# Substitutions in a nanobody designed against a Bacteroidota endonuclease

The starting design is a 119-residue nanobody modelled against the helices and strands of an endonuclease from Bacteroidota.

Target sequence, which may be one domain of the enzyme: MQFKEGYHTYYIYIITNKAKTVLYTGVTNNLKIRLQQHQDNIEFNNPTFASRYQVHYLLYYEKFTWIQEAIVREKEIKGWRREKKLDLIKIINPDLNFLNDLFQ

Starting nanobody: EVQLVESGGGLVQPGGSLTLSCAASGSIIRILPAAWYRQAPGKKRELVAGINSSGDTNYMDSVKGRFTISRDNAKNSVYLQMNSLRAEDTAVYYCAALVRPRSGPDVYWGQGTLVTVSS

Modelled complex:
Amino acid sequence: MQFKEGYHTYYIYIITNKAKTVLYTGVTNNLKIRLQQHQDNIEFNNPTFASRYQVHYLLYYEKFTWIQEAIVREKEIKGWRREKKLDLIKIINPDLNFLNDLFQ
Amino acid sequence: EVQLVESGGGLVQPGGSLTLSCAASGSIIRILPAAWYRQAPGKKRELVAGINSSGDTNYMDSVKGRFTISRDNAKNSVYLQMNSLRAEDTAVYYCAALVRPRSGPDVYWGQGTLVTVSS
């Protein structure tokens, strides 16, 4: 089983719908696969929060080596008001560009 | 109370180098995402370089290969190394960061430091 080479293995991420009216925070060990899953849930009409609100556009992510750090960070961000989440995103993504192409 | 203080701006000839520093003062836990912005006269403020909480960086196209953003969490500081400076790099440079003091995270901006690139 392959694990850690000093690189990140976990992500927290923030995704949105096209109109940028809904923000969803998540954690995963493979952001490329998770973004595809969010899009697939929309295409197959699977009943999730993200699929109900058409949420799959990536705005922000952070990489972690340890799952416990990622979980703590995700819970912190989930507790924030929308305005604070946007403040975080806008530090490095002020135009709220969709970043999905970074993860093909 | 947290303040971001930029330094390192000044007058430099084309082809020269400057290092901008942004230091957070006060009792903070760490700087998370941080960025350098710049604003030239008559233009809107634009993102120059960013570094997220995990250390991944991004740059505007015109500075890639010439500028490097870095962070030193032990010194609560963010840096912008600017090499091969050009006249179009002339601007006021601003530091922005999400900082986590005991009262919770908030966004702070510095007052700006002027960089002039002139023959």
């Amino acid at each position: 089983m392959q694990f850690k080479e000093g690189y990140h293995t976990y992500y927290i991420y923030i995704i949105t719908n096209k109109a940028k009216t809904v923000l969803y925070t998540g954690v995963t060990n493979n952001l490329k696969i998770r973004l595809q899953q969010h899009q697939d849930n929309i295409e197959f009409n699977n009943p999730t929060f993200a699929s109900r609100y058409q949420v799959h556009y990536l705005l922000y992510y952070e990489k972690f080596t340890w799952i416990q750090e990622a979980i703590v960070r995700e819970k912190e961000i989930k507790g924030w008001r929308r305005e604070k989440k946007l403040d975080l995103i806008k530090i490095i993504n002020p135009d709220l560009n969709f970043l999905n192409d970074l993860f093909q | 109370e947290v303040q971001l203080v930029e330094s390192g701006g000044g007058l430099v000839q084309p082809g020269g180098s400057l290092t901008l520093s942004c230091a957070a003062s006060g009792s903070i836990i760490r700087i998370l995402p941080a960025a350098w912005y710049r604003q030239a006269p008559g233009k809107k403020r634009e993102l120059v370089a960013g570094i997220n909480s995990s250390g991944d960086t991004n740059y505007m196209d015109s500075v890639k290969g010439r500028f490097t953003i870095s962070r030193d969490n032990a010194k609560n500081s963010v840096y912008l190394q600017m090499n091969s400076l050009r006249a179009e790099d002339t601007a006021v440079y601003y530091c922005a960061a999400l900082v986590r003091p005991r009262s919770g995270p908030d966004v702070y901006w510095g007052q700006g430091t002027l960089v002039t690139v002139s023959s």

Residues are numbered sequentially along each chain, without an antibody numbering scheme. The nanobody's Pro33 and Ala35, in its first binding loop (CDR1), rest on target Ile91, while its framework residues Tyr37 and Leu47 meet target Pro94. CDR2 lies along the target strand from Tyr61 to Lys63, and CDR3 reaches target Glu76, Trp80, Lys84, Asp87, Leu88 and Ile91.

Every structure here, and every gain, loss or tie, is computed rather than measured. Each round makes one substitution in the best design so far, and only improvements are carried forward.

Round 1. Summary for A35Y: a predicted setback. The nanobody's Ala35 rests its methyl group against target Ile91, and with tyrosine there the model finds no reliable placement for the nanobody. The ring probably needs more room than this spot offers.

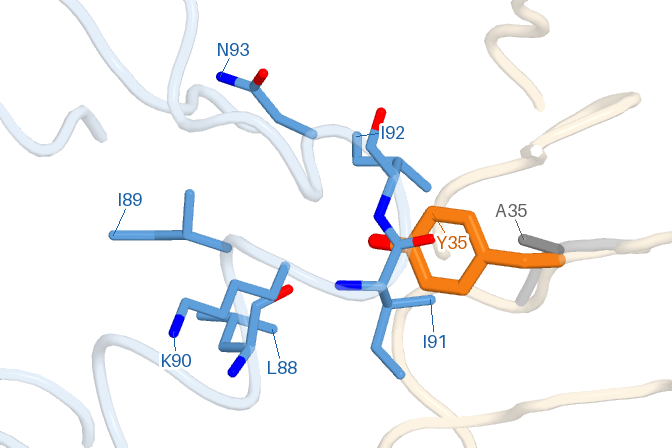
A35Y, overlaid on the earlier pose near target Leu88 to Asn93, with the old side chain gray, the new one orange and target residues blue. Only one of the repeated predictions is pictured each time, with dashes for its possible hydrogen bonds; the discussion ignores those that don't recur across predictions.

Round 2. Given G50H, the model would expect diminished binding. Gly50, in CDR2, only grazes target Ile92, and the histidine variant has no dependable pose. Glycine lets surfaces approach closely, so adding a ring may crowd either the target or the neighboring nanobody residues.

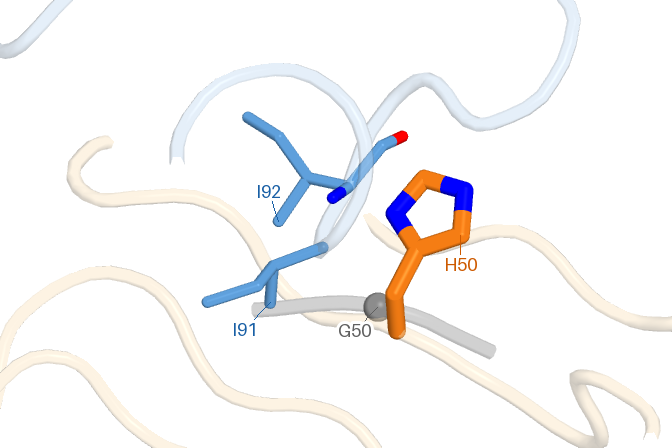
G50H with target Ile91 and Ile92.

Round 3. One would expect the S53V variant to bind the target more weakly than the best design so far. Ser53, in CDR2, lies against target Glu62 and hydrogen-bonds to it. The variant cannot be placed with confidence, but valine branches right next to the backbone, and that shape may fit this part of the loop poorly.

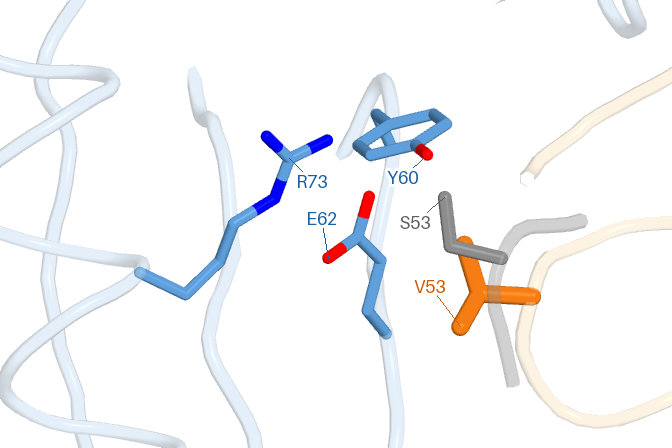
S53V with target Tyr60, Glu62 and Arg73.

Round 4. The D56Y mutant is predicted to bind less avidly than the best design so far. Asp56, in CDR2, hydrogen-bonds to target Tyr61 and lies against target Lys63, forming a salt bridge with it. Tyrosine's contacts are uncertain, but a neutral ring cannot reproduce that pairing of opposite charges, which may account for the loss.

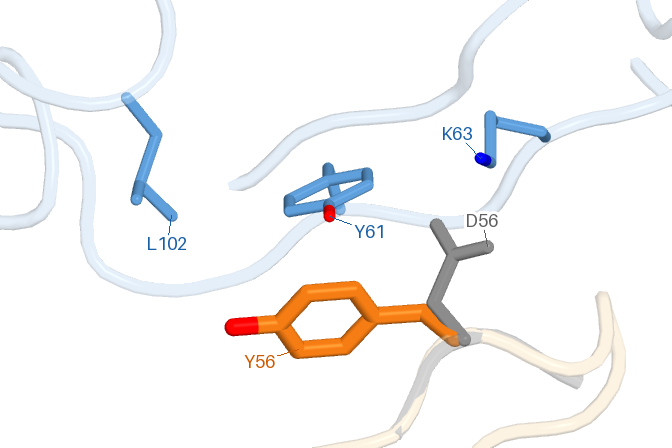
D56Y, overlaid on the earlier pose, with target Tyr61, Lys63 and Leu102.

Round 5. In the model, the I28N variant looks like a better binder than the best design so far. Neither side chain at this CDR1 position keeps a contact with the target, and elsewhere the nanobody's Ser53 stops packing against target Glu62. These contacts do not explain the gain, though a polar residue might suit the loop's shape or exposure to water. I28N is carried forward.

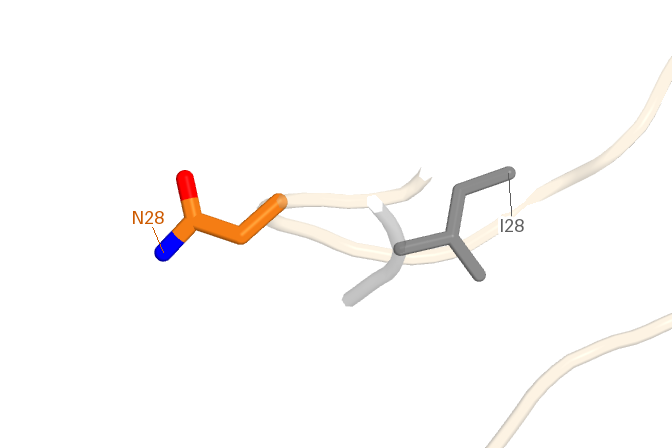
I28N, with no target residue near enough to draw.

Round 6. Summary for N52L: a large predicted setback. Asn52, in CDR2, hydrogen-bonds to the backbone of target Tyr61, whereas the leucine variant settles into no convincing pose. Leucine is roughly similar in size but has no side-chain amide, which suggests that the polar group matters against this strand.

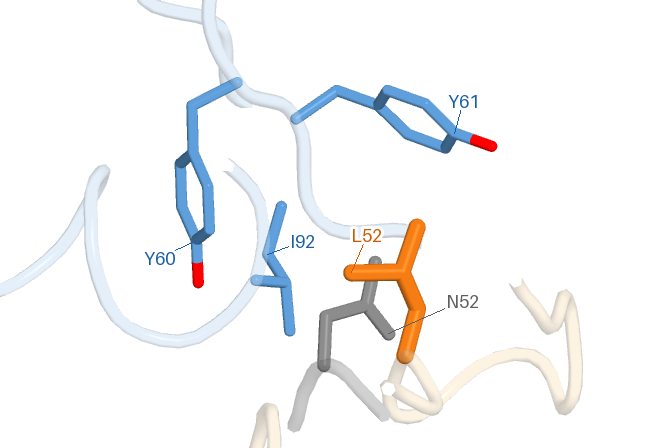
N52L with target Tyr60, Tyr61 and Ile92.

Round 7. Given S53P, the model would expect improved binding. The nanobody's Ser53 hydrogen-bonds to target Glu62, and proline packs against that residue instead, so the bond is evidently dispensable. Since valine fares worse here, nonpolar character alone is an unlikely explanation. Proline restricts the backbone and may hold CDR2 in a suitable shape. S53P is kept alongside I28N.

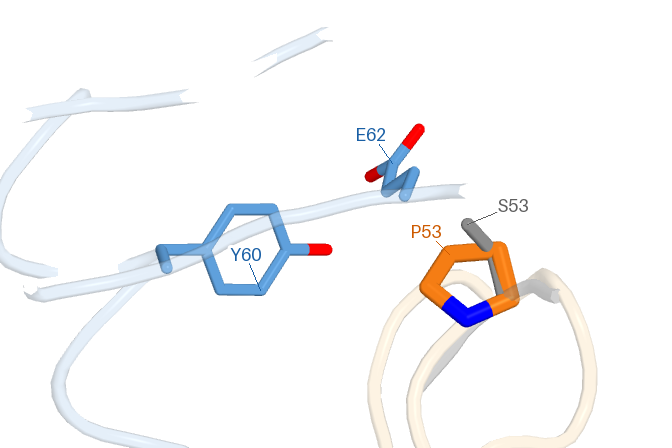
S53P with target Tyr60 and Glu62.

Round 8. One would expect the D56S variant to bind far more weakly than the best design so far. The nanobody's Asp56 now rests against target Tyr61 and still forms its salt bridge with target Lys63. The serine variant has no trustworthy placement, plausibly because a shorter, uncharged side chain gives up the attraction to lysine.

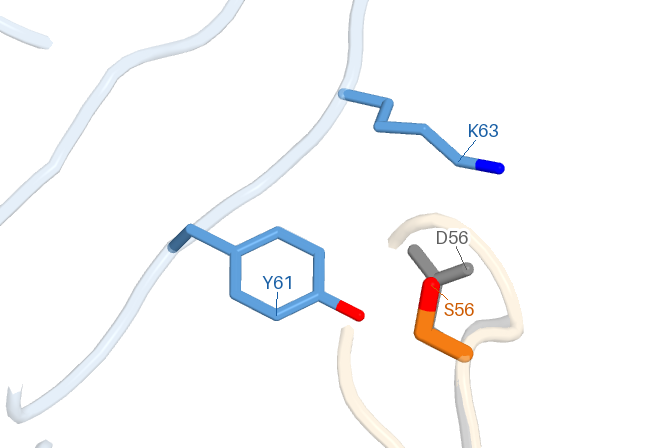
D56S, overlaid on the earlier pose, with target Tyr61 and Lys63.

Round 9. The S54E mutant should, by prediction, bind much less avidly than the best design so far. Ser54, in CDR2, sits against target Lys63 and hydrogen-bonds to its backbone. With glutamate the pose is unresolved. The longer side chain may forfeit that close bond while bringing a negative charge near target Glu62.

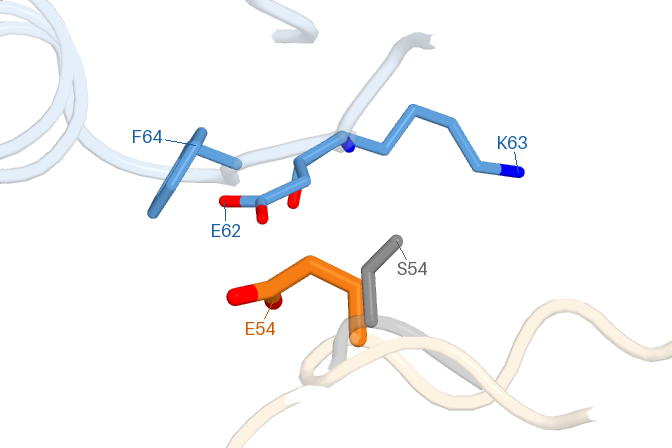
S54E with target Glu62, Lys63 and Phe64.

Round 10. The modelled D56N variant looks like a much worse binder than the best design so far. Asparagine nearly matches the shape of the nanobody's Asp56, which touches target Tyr61 and pairs with target Lys63, yet no reliable complex emerges. A substitution that preserves shape while removing charge is a useful test, and this one points to the charge as the important feature.

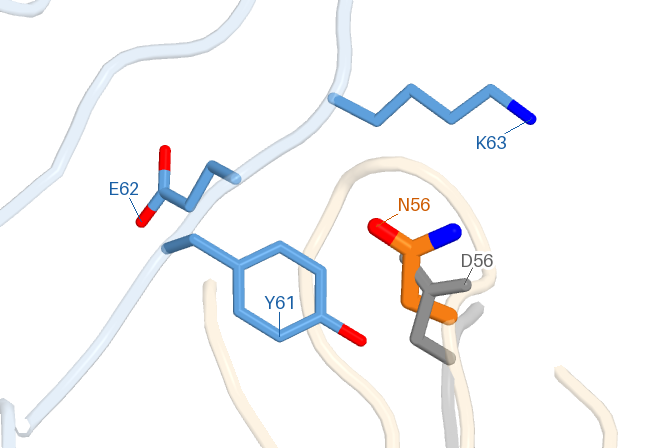
D56N with target Tyr61, Glu62 and Lys63.

Round 11. Summary for A34Y: a large computed setback. Ala34, in CDR1, only brushes target Ile91 and Ile92, and the tyrosine variant cannot be positioned with any certainty. With so little direct contact to lose, a likelier cause is that the ring disturbs the nanobody's own packing beneath the binding surface.

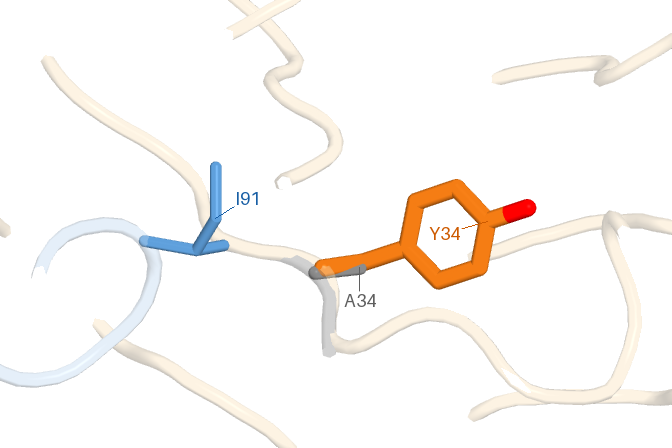
A34Y, overlaid on the earlier pose, with target Ile91.

Round 12. Given V99I, the model would expect stronger binding. Neither valine nor isoleucine at this CDR3 position holds a contact with the target, but the nanobody's Asp106 gains a salt bridge to target Lys84. The extra carbon may act indirectly by adjusting how the loop sits. V99I is carried forward with I28N and S53P.

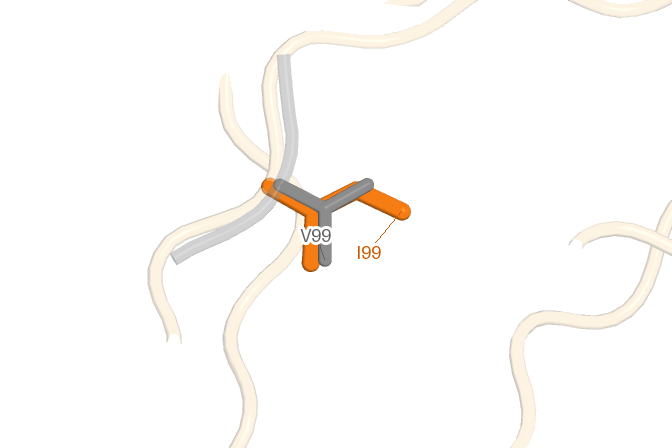
V99I, with no target residue near enough to draw.

Round 13. One would expect the D106S variant to bind about as tightly as the best design so far. Asp106, in CDR3, pairs with target Lys84 but also lies near the negative target Asp87, while serine makes no lasting contact. The nanobody also loses Leu98's packing against target Asp87 and Pro105's backbone hydrogen bond to target Lys84. Relief from repulsion may offset these losses. The nanobody keeps Asp106.

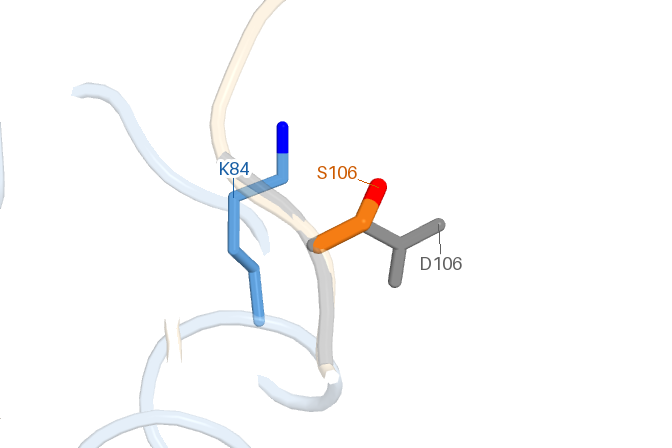
D106S with target Lys84.

Round 14. The N58R mutant is expected to bind less avidly than the best design so far. Asn58, in CDR2, hydrogen-bonds to the backbone of target Ile92, and so does arginine. The contacts leave the decline unexplained, although immobilizing a long, flexible side chain may cost more for the same bond.

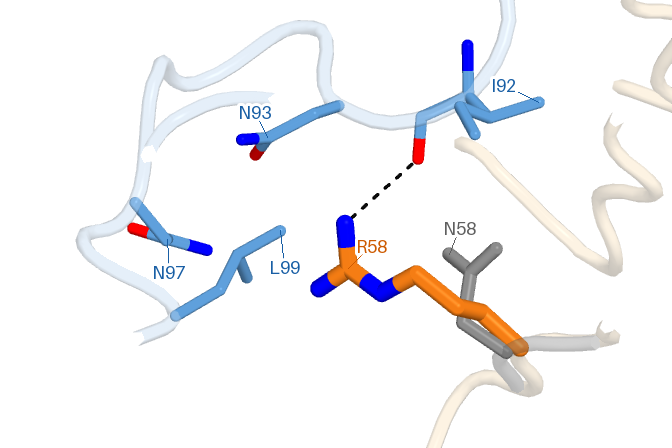
N58R with target Ile92, Asn93, Asn97 and Leu99.

Round 15. In the prediction, the P33T variant looks like a far worse binder than the best design so far. The nanobody's Pro33 nestles against target Leu88 and Ile91, and threonine leaves the pose in doubt. It frees the backbone and brings a hydroxyl to a nonpolar patch, either of which could be costly.

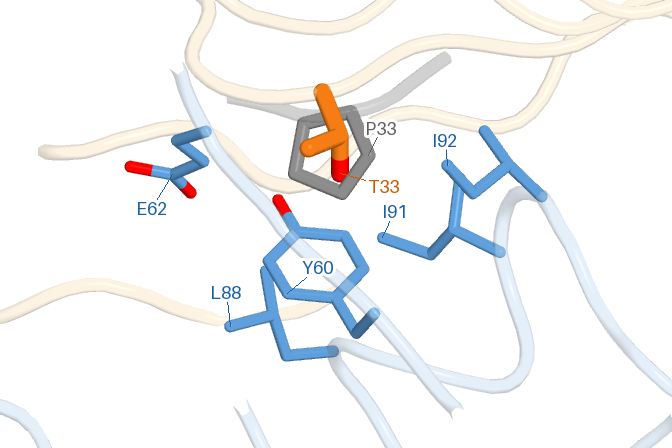
P33T with target Tyr60, Glu62, Leu88, Ile91 and Ile92.

Round 16. Summary for I51T: a large predicted setback. Ile51, in CDR2, has only marginal contact with target Ile92, and the threonine variant lacks a well-defined pose. This position usually faces a nanobody's core, so a smaller, more polar residue may weaken the support under the loop.

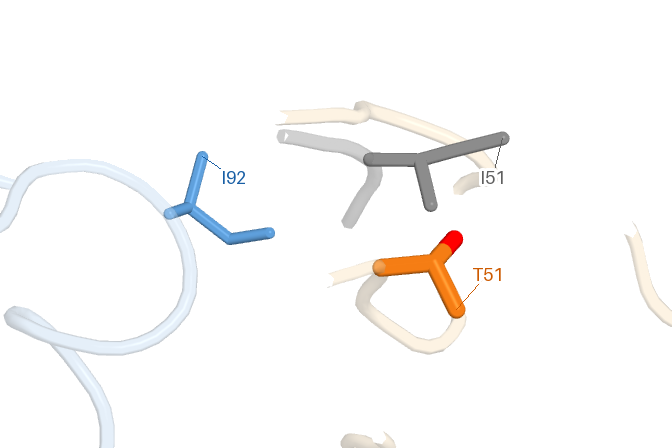
I51T with target Ile92.

Round 17. Given A96G, the model would expect greatly diminished binding. Alanine and glycine alike scarcely reach target Ile91 from the base of CDR3, but the salt bridge between nanobody Asp106 and target Lys84 disappears. D106S loses that bridge at no clear net cost, so it may not be the whole explanation. Glycine could loosen the loop more generally.

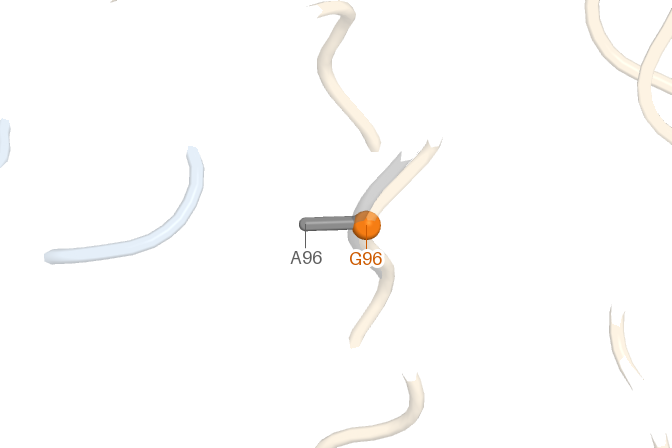
A96G, with no target residue near enough to draw.

Round 18. One would expect the P33E variant to bind much more weakly than the best design so far. It replaces the nanobody's proline, seated on target Leu88 and Ile91, with a charged side chain, and no credible placement results. Taken with P33T, this suggests a need for proline's rigidity, its nonpolar surface, or both.

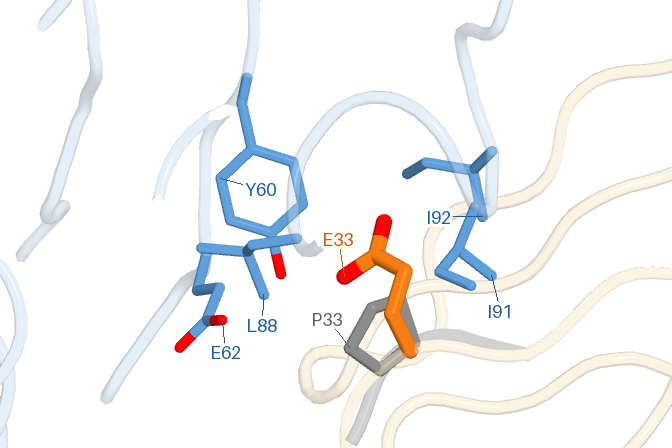
P33E, overlaid on the earlier pose, with target Tyr60, Glu62, Leu88, Ile91 and Ile92.

Round 19. The D56M mutant is predicted to bind far less avidly than the best design so far. Methionine retains the contact with target Tyr61 and adds one with target Ile92, but loses the salt bridge to target Lys63. The nanobody's Asn52 and Ser54 gain packing against target Tyr60 and Glu62 respectively, while its Leu98 loses contact with target Asp87 and its Arg100 is no longer near target Arg73. The added packing apparently cannot replace the charge, which every substitution tried here removes.

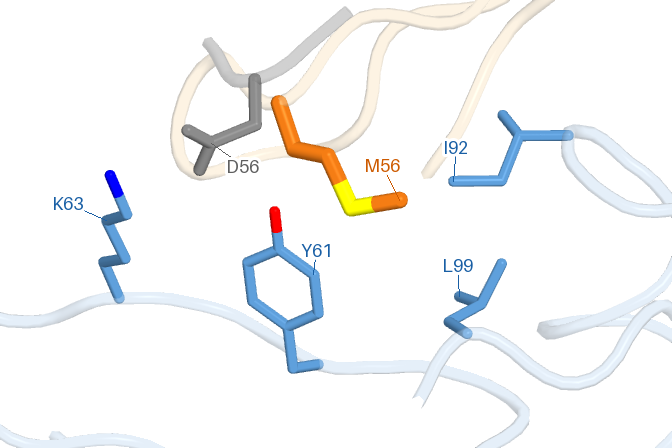
D56M with target Tyr61, Lys63, Ile92 and Leu99.

The best design overall carries I28N, S53P and V99I. It is predicted to bind far better than the starting design, and its interface is modelled with moderate confidence.

Final nanobody: EVQLVESGGGLVQPGGSLTLSCAASGSNIRILPAAWYRQAPGKKRELVAGINPSGDTNYMDSVKGRFTISRDNAKNSVYLQMNSLRAEDTAVYYCAALIRPRSGPDVYWGQGTLVTVSS

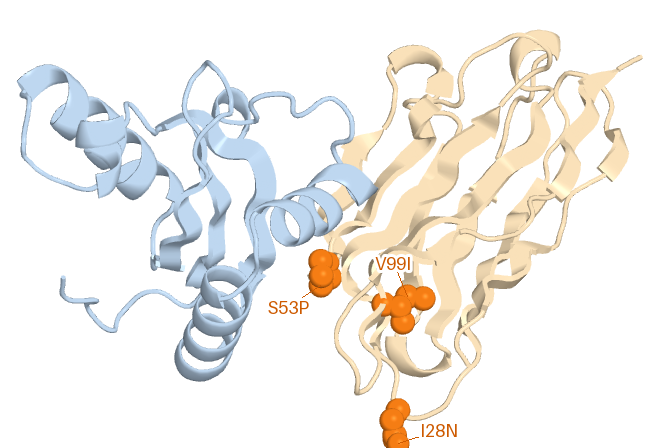
The whole final complex, with the target pale blue, the nanobody pale orange and the side chains from I28N, S53P and V99I as orange spheres.

Against target Leu88, Ile91 and Ile92, the predictions favor a compact, largely nonpolar nanobody surface: proline at position 33 and small residues at 34, 35 and 50. Bulky rings at those three small positions, and threonine or glutamate at 33, are disfavored. The nanobody's Tyr37, Leu47, Leu98, Pro105 and Val107 supply the surrounding packing, and its Arg100 pairs with target Glu76, though none of these is tested by substitution.

Along the target strand, the predictions favor a negative charge at nanobody position 56, opposite target Lys63, and proline at 53, against target Glu62. They also favor short polar side chains that bond to the target's backbone, as the nanobody's Asn52, Ser54 and Asn58 do, over the nonpolar or long, charged replacements tried.

Nanobody positions with little or no target contact matter too. The predictions prefer Asn28 and Ile99 and disfavor trimming Ile51 or Ala96, possibly because these residues shape the loops. Nanobody position 106, near target charges of both signs, accepts aspartate and serine about equally.